# Notebook: a minibinder against Desulfurella YbeY

## The site and the starting design

A lone tyrosine on a target helix, with greasy residues beside it and lysines around them, gave this site its character. The target was the endoribonuclease YbeY from Desulfurella, a member of a family of metal-dependent enzymes that act on RNA. The binder was a minibinder of 86 residues. All statements about binding here come from computation, structures and outcomes alike; nothing was measured in a laboratory.

Target sequence: MKAIIDECGLGNKAYFKKFFDFLYKKYNISSKKEINLLFCSIDKIKELNKQYRRKKSPTDVLSFYGYDDNILGDIAICCEVASKKAKKLNMDEKEYILFLIAHGFLHLLGYNHDTMQDYETMVNLQKQLLREWS

Starting design: SYEFVLLFTDHVLDQTRDLINYEDFDDFPESVQETLKERAERAEELMEILKAMEGIDDEEKLQEILEEAKGKLEYTMAVKREVEAQ

Here is the predicted structure of the unmutated complex.
Amino acid sequence: MKAIIDECGLGNKAYFKKFFDFLYKKYNISSKKEINLLFCSIDKIKELNKQYRRKKSPTDVLSFYGYDDNILGDIAICCEVASKKAKKLNMDEKEYILFLIAHGFLHLLGYNHDTMQDYETMVNLQKQLLREWS
Amino acid sequence: SYEFVLLFTDHVLDQTRDLINYEDFDDFPESVQETLKERAERAEELMEILKAMEGIDDEEKLQEILEEAKGKLEYTMAVKREVEAQ
């Protein structure tokens, strides 16, 4: 991966970088492929969602495909929305953030969630990755 | 499993709300606007039912919720594909 930008003050950049190293190894991704991760505010994620997706609501995670061989893409996570979602789903917040990182990573690899089966495939992969990481 | 049905139902709610929050939502056909709003409300009701079921082993009810949520996703994604193809 390339960089983590932490606008939320979550900390633990080294921990998340190690998780990306694990993901890269698991999927045999060249270390030259770049991913940027942004932890951001609700105002920032709304701006990104409006600018790039033509939507006026917040979301917990957005993924942006890279445009060349060296850029796999970017992942933006809204800390406030993610925290509220974790509570709604009765999940530990740290675990849910890793779940969102794995989700965004799989999207950059071309996975989707257009059908129930596609969604089930992604969720099962995300859960397996989290189990292997812990 | 309960966890999957909860996650999937929330996914359906999120995808449907995405369309409702689209900048040009008011330009959608009125019947589509009404259907999307009704489906978001129903998905939220299903989320409340699921929260009330936490810790209750009722596979038949979980399957009923899953099948309903699956049908709602199919409609939502058909609308989303049409909007995004323009």

The tyrosine is Y119 of the target. Near it lie the target's L89, F99 and M116, which offer greasy surface, while K85, K88 and K127 bring positive charge. The target's loop from R53 to S57 adds more positive charge, and its H113 and D114 sit at another edge.

The starting design laid its helix 1 along this surface. The binder's F4, L7 and F8 touched the greasy residues, and its E3, D10, D14 and D18 paired with target lysines. Binder helices 2 and 3 made fewer contacts, through M47 on one and L66, K70, L73 and M77 on the other. Mutations were tried on the best design so far, called the working design, and were carried forward only if predicted to improve it.

## The binder's loops and helix 2

Trial 1 took two loop positions. By the model's reckoning, the D27N/E54K variant was a stronger binder than the starting design, and it became the working design. D27 had no steady contact with the target, and neither did N27. E54 had made a hydrogen bond to the target's N90, whereas K54 only grazed that residue. The contacts therefore do not explain the gain: the one visible change was a lost hydrogen bond.

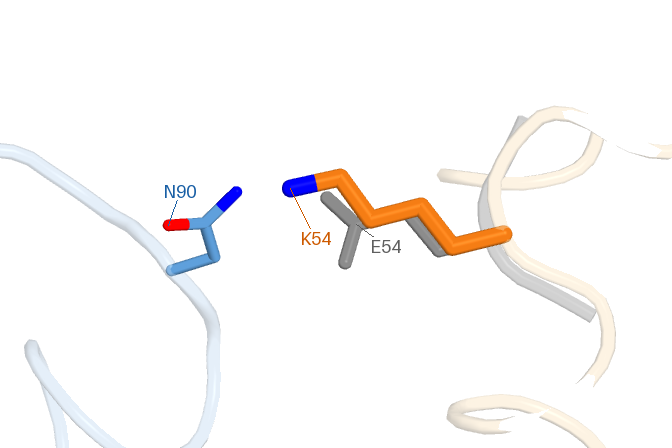
Close-up of E54K near the target's N90, with the old side chain in gray, the new one in orange and the target residue in blue. Only one of the repeated predictions is pictured each time, with dashes for its possible hydrogen bonds; only those that persist from model to model count as bonds in the text.

Trial 2 paired a loop position with one on helix 2. For the Y22E/M47F variant, the interface with the target was predicted to bind better, and both mutations were kept. Y22 had brushed the target's R54; E22 lay against K55 and formed a salt bridge with it. M47 had touched the target's K88 and L89 only lightly, while F47 rested firmly on both. The binder's D18 also gained a salt bridge with R53, though L6 lost its contact with L89. A negative charge beside K55 and a larger greasy side chain over L89 probably both suited the site, but their shares cannot be separated.

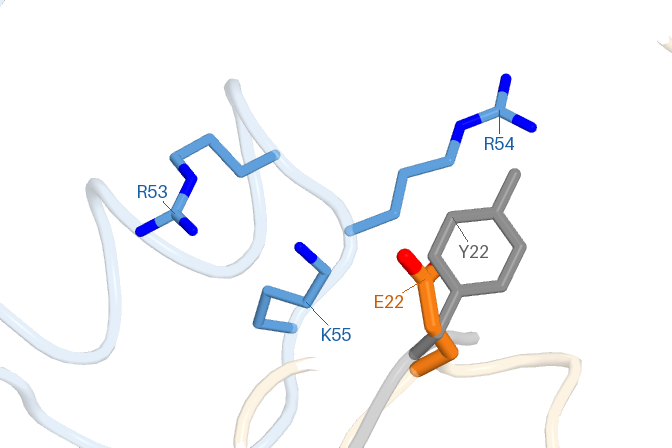
Close-up of Y22E with the target's R53, R54 and K55.

## The middle of helix 1

Trial 3 placed larger aromatic side chains at two helix 1 positions. L7Y/H11W, compared with the working design, was predicted to reduce affinity for the target by a large margin, and was dropped. L7 had rested on the target's L89 and Y119; Y7 touched L89, M91 and F99 instead, and the backbone hydrogen bond from position 7 to Y119 survived. H11 had contacted H113 and Y119, with a side-chain hydrogen bond to the backbone of H113. W11 kept the contact but not that bond. Further along, D18 lost its salt bridge with R53, and N21 lost its hydrogen bonds to K56 and S57. The added bulk may have disturbed the fit of the helix.

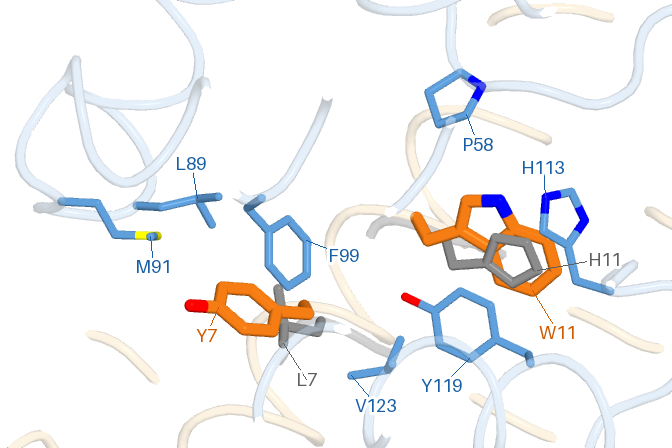
Close-up of L7Y and H11W with the target's P58, L89, M91, F99, H113, Y119 and V123.

Trial 4 made subtler changes in the same stretch. By the model's reckoning, the L7I/D10N variant was a far weaker binder than the working design, which stayed as it was. L7 had covered L89 and Y119, and D10 had formed salt bridges with the target's K85 and K88 while also touching L89. The model settled on no reliable placement for the variant, so its new contacts cannot be read. Asparagine carries no charge, so the loss of attraction to the two lysines is a likely part of the cause.

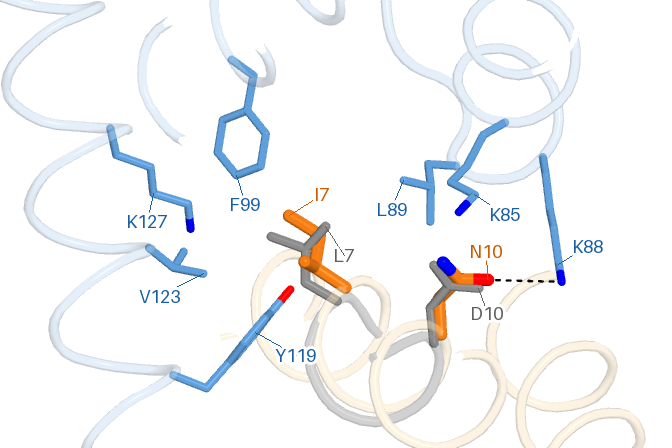
Close-up of L7I and D10N with the target's K85, K88, L89, F99, Y119, V123 and K127.

Trial 5 touched helix 1, the following loop and helix 2. For the D14W/E22Y/F47M variant, the interface with the target was predicted to bind much worse, and none of the three was adopted. D14 had held a salt bridge with the target's K85; W14 lay against that lysine without one. Y22 still touched K55 but no longer paired with its charge, and M47 only skimmed K88 where F47 had covered K88 and L89. L6 regained L89, while D18 lost R53. Fewer charge pairs facing a positive surface could account for much of the drop.

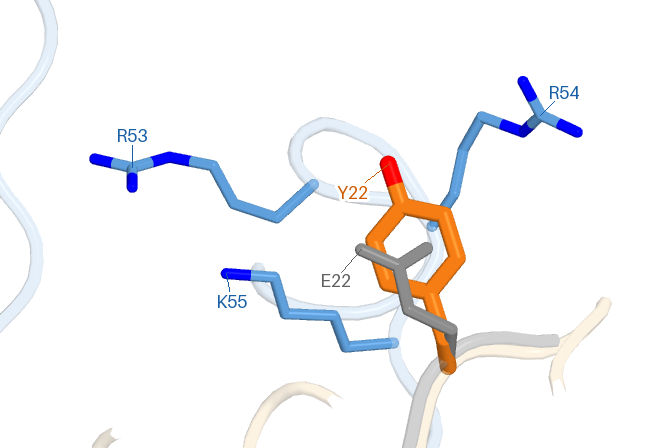
Close-up of E22Y with the target's R53, R54 and K55.

Trial 6 spread four mutations over helices 1 and 3. L7V/D10F/R17D/K70I, compared with the working design, was predicted to reduce affinity for the target severely, so the design was left alone. Before the change, L7 covered L89 and Y119, D10 paired with K85 and K88, R17 sat close to the like-charged K88, and K70 lay against M116. No trustworthy placement emerged afterward. D17 might have been expected to suit K88, but any such benefit did not offset the rest. Replacing the charged D10 with phenylalanine probably hurt, since it removed a partner for two lysines.

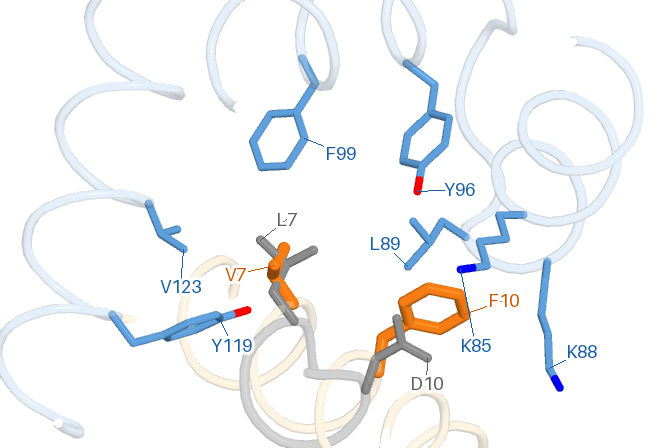
Close-up of L7V and D10F with the target's K85, K88, L89, Y96, F99, Y119 and V123.

Trial 7 changed two helix 1 positions and one on helix 3. By the model's reckoning, the F8E/D10K/L73F variant was a far weaker binder than the working design, and it went no further. F8 had covered the target's M116 and Y119, D10 had paired with K85 and K88, and L73 had touched T115. The variant's position on the target was too uncertain to interpret. K10 would have brought a positive charge toward two lysines, a plausible source of repulsion, though F8E and L73F came with it.

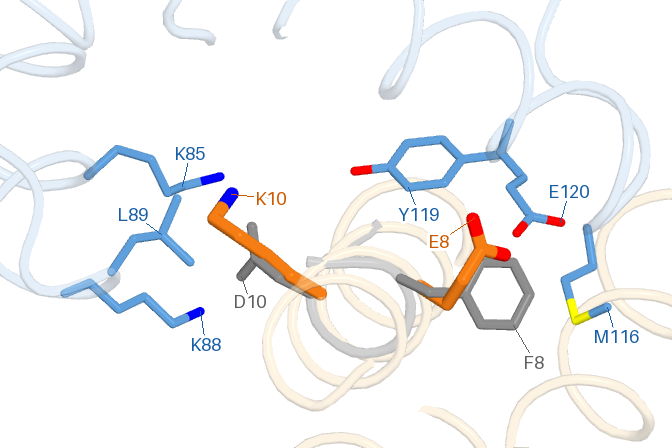
Close-up of F8E and D10K, with the variant laid onto the earlier design's pose, and the target's K85, K88, L89, M116, Y119 and E120.

Trial 8 worked near the start of helix 1 and on helix 3. For the F4H/M77R variant, the interface with the target was predicted to bind far worse, and the working design remained unchanged. F4 had lain across M116, Y119 and E120, and M77 had touched D114. Again the model could not place the variant with confidence. An arginine near D114 looks favorable on charge alone, so the loss may lie more with H4, which is more polar than the phenylalanine it replaced.

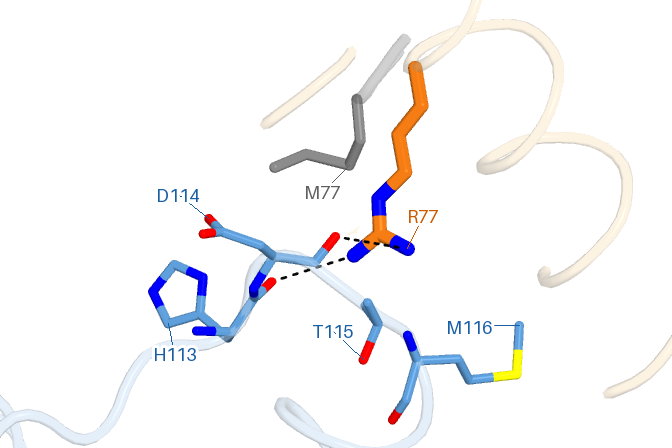
Close-up of M77R with the target's H113, D114, T115 and M116.

## Around H113 and Y119

Trial 9 combined one contact position with three that had no steady contact with the target. H11F/R39N/A43L/I56K, compared with the working design, was predicted to enhance affinity for the target, and all four mutations were carried forward. F11 stayed against the target's H113 and Y119 but gave up the side-chain hydrogen bond that H11 had made to the backbone of H113. N39, L43 and K56 remained without steady contacts. Elsewhere, L7 no longer rested on Y119, and E23 lost its contact and backbone hydrogen bond with R54. Nothing in these contacts accounts for the improvement, and it cannot be assigned to one mutation.

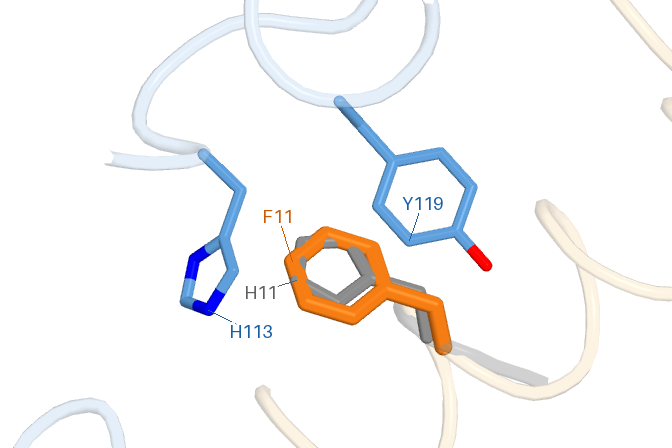
Close-up of H11F with the target's H113 and Y119.

Trial 10 altered four helix 1 positions. By the model's reckoning, the F4G/L6M/F11Y/D18E variant was a far weaker binder than the working design, and it was set aside. F4 had covered Y119 and E120; G4 merely brushed K127. M6 touched K88 and L89 more loosely than L6 had touched L89. Two replacements looked better locally: Y11 added hydrogen bonds to H113, and E18 gained a salt bridge with K55 where D18 had grazed S57. But E3 lost its salt bridge with K127, L7 its contact with L89, and L66 its contact with M116. Glycine has no side chain with which to cover Y119, which probably mattered.

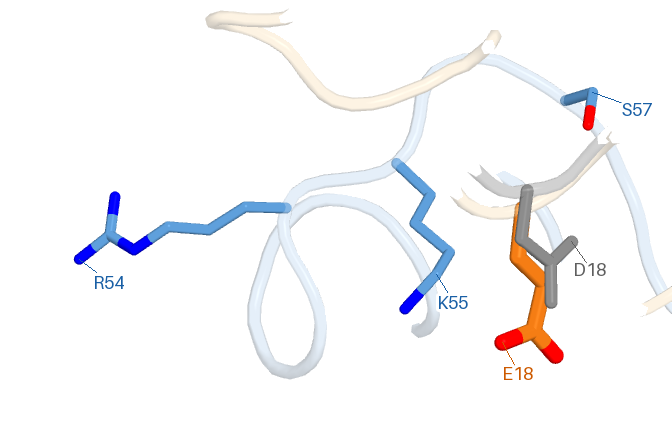
Close-up of D18E with the target's R54, K55 and S57.

Trial 11 kept much of the original chemistry. For the F4Y/D10E/F47H variant, the interface with the target was predicted to bind much worse, and the mutations were not retained. Y4 still covered Y119 and E120, and added a hydrogen bond to E120. E10 kept both salt bridges, with K85 and K88. H47 made a side-chain hydrogen bond to the backbone of K88 but lost L89, and L73 lost T115. Exchanging phenylalanine for the more polar histidine near L89 may have cost something, but these contacts do not explain so large a drop.

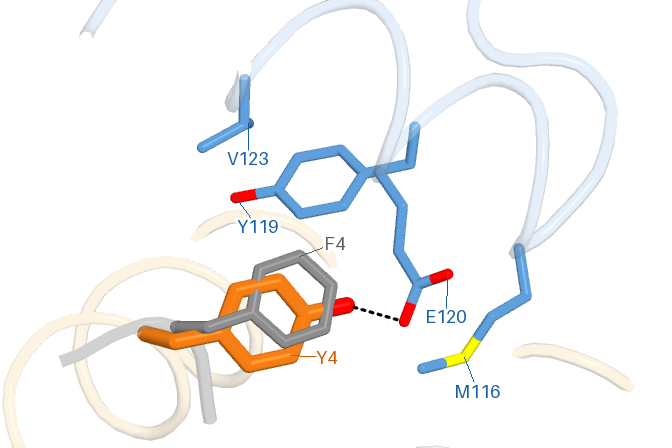
Close-up of F4Y with the target's M116, Y119, E120 and V123.

Trial 12 tested the same tyrosine with a different partner. F4Y/E22D, compared with the working design, was predicted to reduce affinity for the target, and was left out. Y4 again contacted Y119 and E120, with a hydrogen bond to E120. D22 formed a salt bridge with K55, where E22 had only brushed R54. D18 gained a backbone hydrogen bond to K55, and E23 recovered its contacts with R54. Against this, E3 lost its salt bridge with K127, L66 lost M116 and L73 lost T115. The losses, spread over two helices, may have outweighed the local gains.

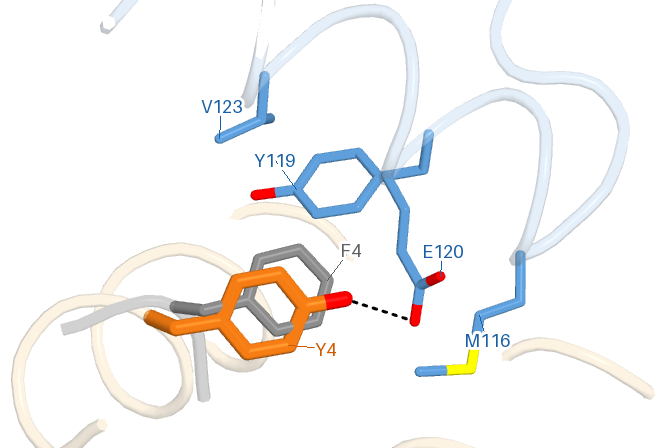
Close-up of F4Y in the F4Y/E22D variant with the target's M116, Y119, E120 and V123.

Trial 13 changed two helix 1 positions and one on helix 2. By the model's reckoning, the F8A/F11Y/F47N variant was a weaker binder than the working design, and the earlier residues stayed. A8 still touched M116 and Y119, though with a much smaller side chain. Y11 held H113 and Y119 and added hydrogen bonds to H113. N47 hardly met K88, where F47 had covered K88 and L89. New contacts reached V123, F99 and M116, from F4, L7 and L73, while D10 lost its contact with L89. Less greasy surface at positions 8 and 47 is a reasonable explanation.

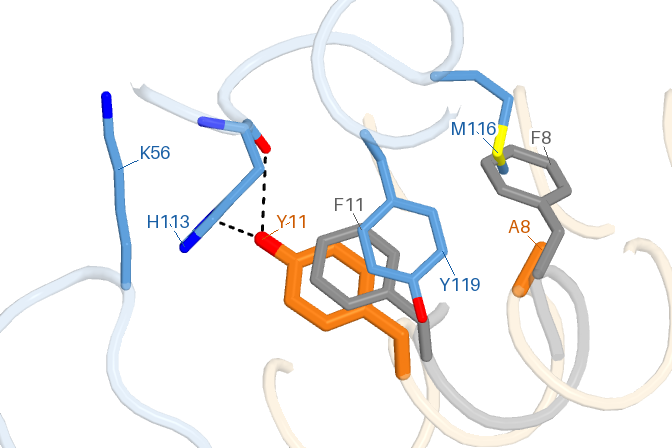
Close-up of F8A and F11Y with the target's K56, H113, M116 and Y119.

## Along helix 1 and into its loop

Trial 14 changed F8, E22 and L66. For the F8I/E22Y/L66I variant, the interface with the target was predicted to bind far worse, so none of it was used. F8 had covered M116 and Y119; I8 reached only Y119. I66 had no steady contact, where L66 had touched M116. Y22 skimmed K55. F4 moved from Y119 toward V123, and L7 exchanged L89 for F99 and lost its backbone hydrogen bond to Y119. The ring of F8 probably covered the target better than the smaller isoleucine did.

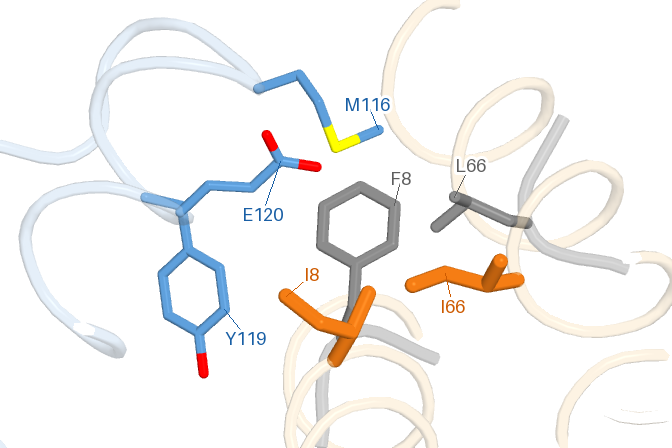
Close-up of F8I and L66I with the target's M116, Y119 and E120.

Trial 15 returned histidine to position 11 and removed a positive charge at position 17. F11H/R17L, compared with the working design, was predicted to preserve affinity for the target; with no gain, the working design was retained. H11 kept the contact with H113 and Y119 and restored the side-chain hydrogen bond to the backbone of H113. R17 had sat near the like-charged K88, and L17 had no steady contact. Both rings apparently fit position 11, although a small effect there could have been masked by R17L.

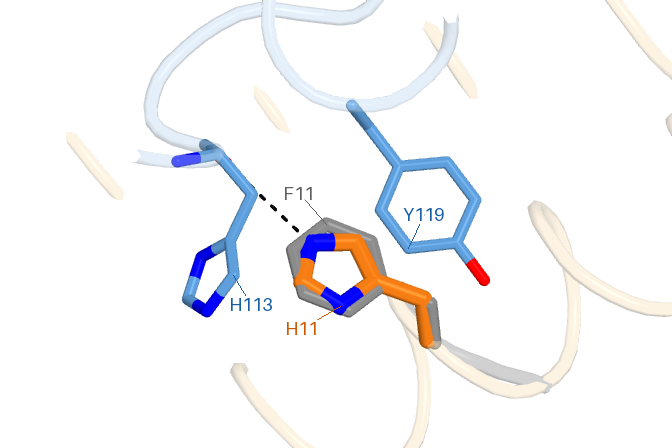
Close-up of F11H with the target's H113 and Y119.

Trial 16 changed the start of helix 1 along with position 11. By the model's reckoning, the E3W/F11I variant was a far weaker binder than the working design, and both mutations were discarded. E3 had contacted K127 and paired with its charge; W3 sat on M91 instead. I11 kept Y119 but lost H113. F4 left Y119 and E120 for V123, and L7 gave up L89 for F99, while Q15 gained a hydrogen bond to Y119. Losing the negative charge opposite K127 may have helped shift this end of the helix.

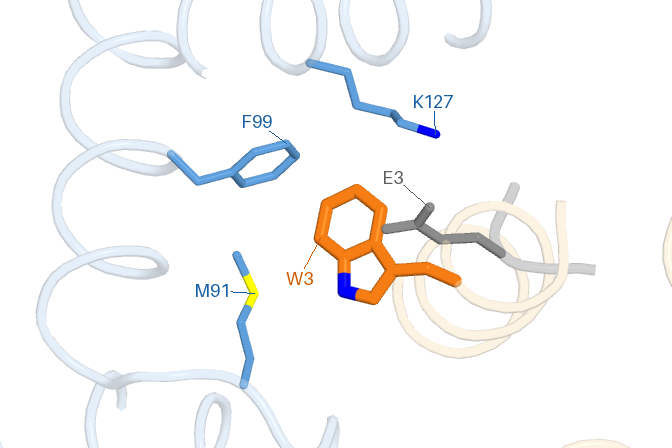
Close-up of E3W with the target's M91, F99 and K127.

Trial 17 changed one greasy and one charged position. For the F4L/D14R variant, the interface with the target was predicted to bind much worse, and the working design stood. F4 had covered Y119 and E120, and D14 had paired with K85. The variant had no dependable placement from which to read contacts. R14 would have faced K85 with a like charge, a likely penalty, but F4L may have contributed as well.

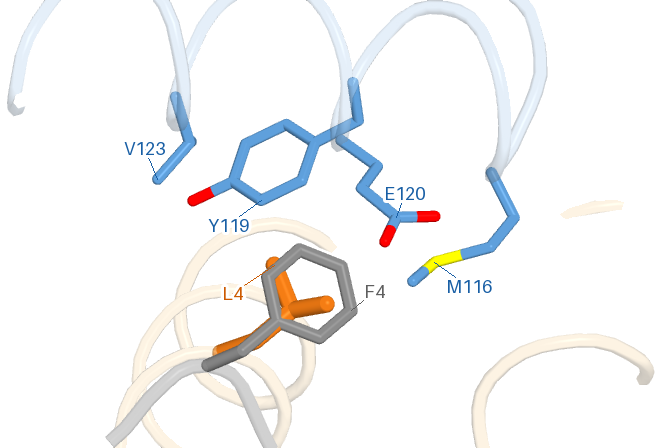
Close-up of F4L with the target's M116, Y119, E120 and V123.

Trial 18 took two helix 1 positions and the loop after them. T9V/D18G/E22Y, compared with the working design, was predicted to enhance affinity for the target, and all three were adopted. Neither T9 nor V9 had a steady contact. D18 had grazed S57, and G18 grazed K55. E22 had brushed R54, whereas Y22 settled against K55. Next to it, E23 gained contacts with K50 and R54 and a backbone hydrogen bond to R54. The fuller loop contacts may explain the gain, but no single mutation can be credited.

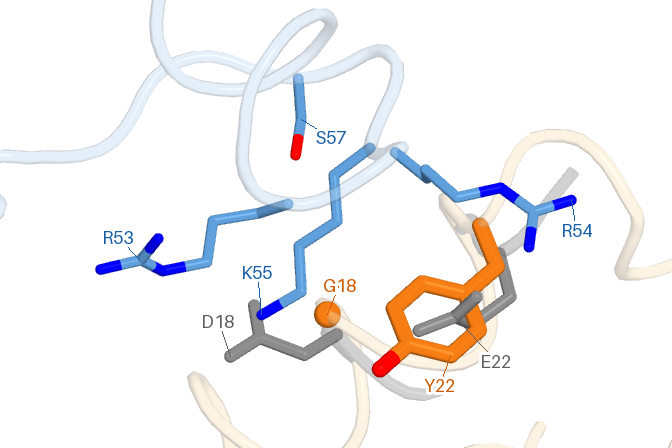
Close-up of D18G and E22Y with the target's R53, R54, K55 and S57.

Trial 19 introduced two prolines and a phenylalanine. By the model's reckoning, the F8P/L13F/D24P variant was a far weaker binder than the working design, and it was rejected. P8 touched Y119 but not M116, F13 grazed K88 just as L13 had, and P24 lay against R54 without the salt bridge D24 had made. E3 lost its salt bridge with K127, and F4 lost Y119 and E120. Proline disrupts helices, so P8 probably disturbed helix 1.

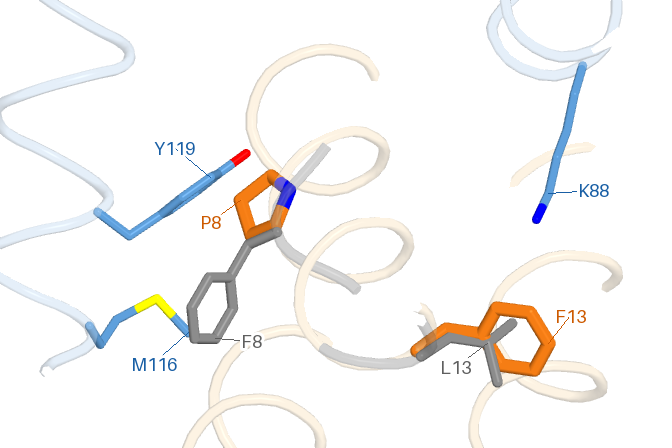
Close-up of F8P and L13F with the target's K88, M116 and Y119.

## The final design

The working design from trial 18 was the overall best, predicted to bind far better than the starting design. Its modelled interface was confident.

Final design: SYEFVLLFVDFVLDQTRGLINYEDFDNFPESVQETLKENAERLEELFEILKAMKGKDDEEKLQEILEEAKGKLEYTMAVKREVEAQ

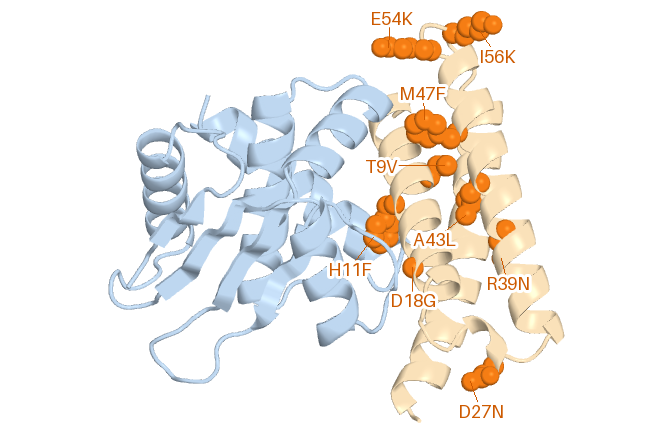
The whole final complex, with the target in pale blue, the binder in pale orange and the side chains that differ from the start as orange spheres.

## What this target wants from a binder

The predictions favor a helix with a greasy stripe flanked by negative charge. Every trial combined mutations, so these lessons describe patterns, not isolated effects.

The stripe is F4, L7 and F8, over the target's L89, M116 and Y119. Phenylalanine looked best at 4: histidine, glycine, tyrosine and leucine all came with losses, even when tyrosine kept the contacts. Leucine looked best at 7, where tyrosine, isoleucine and valine came with large losses. At 8, a large aromatic is favored over glutamate, alanine, isoleucine or proline. F47 on helix 2 extends the greasy cover to L89, and methionine, histidine and asparagine there all appeared in weaker variants.

The charges belong at E3, D10 and D14, facing K127, K85 and K88. Neutral or positive replacements came with large predicted losses. Even D10E, which kept the charge, did so, though alongside two other mutations.

Other positions leave more room or more doubt. At 11, phenylalanine and histidine looked similar, while tryptophan, tyrosine and isoleucine appeared only in weaker variants. At 22, both glutamate and tyrosine appeared in improved designs, and tyrosine also in weaker ones, so the neighbors seem to matter. On helix 3, L66, K70, L73 and M77 were each changed once, always in a much weaker combination, which is thin evidence for keeping them.

What to avoid, on these predictions, is positive charge facing K85 and K88, proline within helix 1, and small or polar side chains where the binder should cover Y119 and L89. A new hydrogen bond or salt bridge was no guarantee of a better design when greasy contacts were lost elsewhere.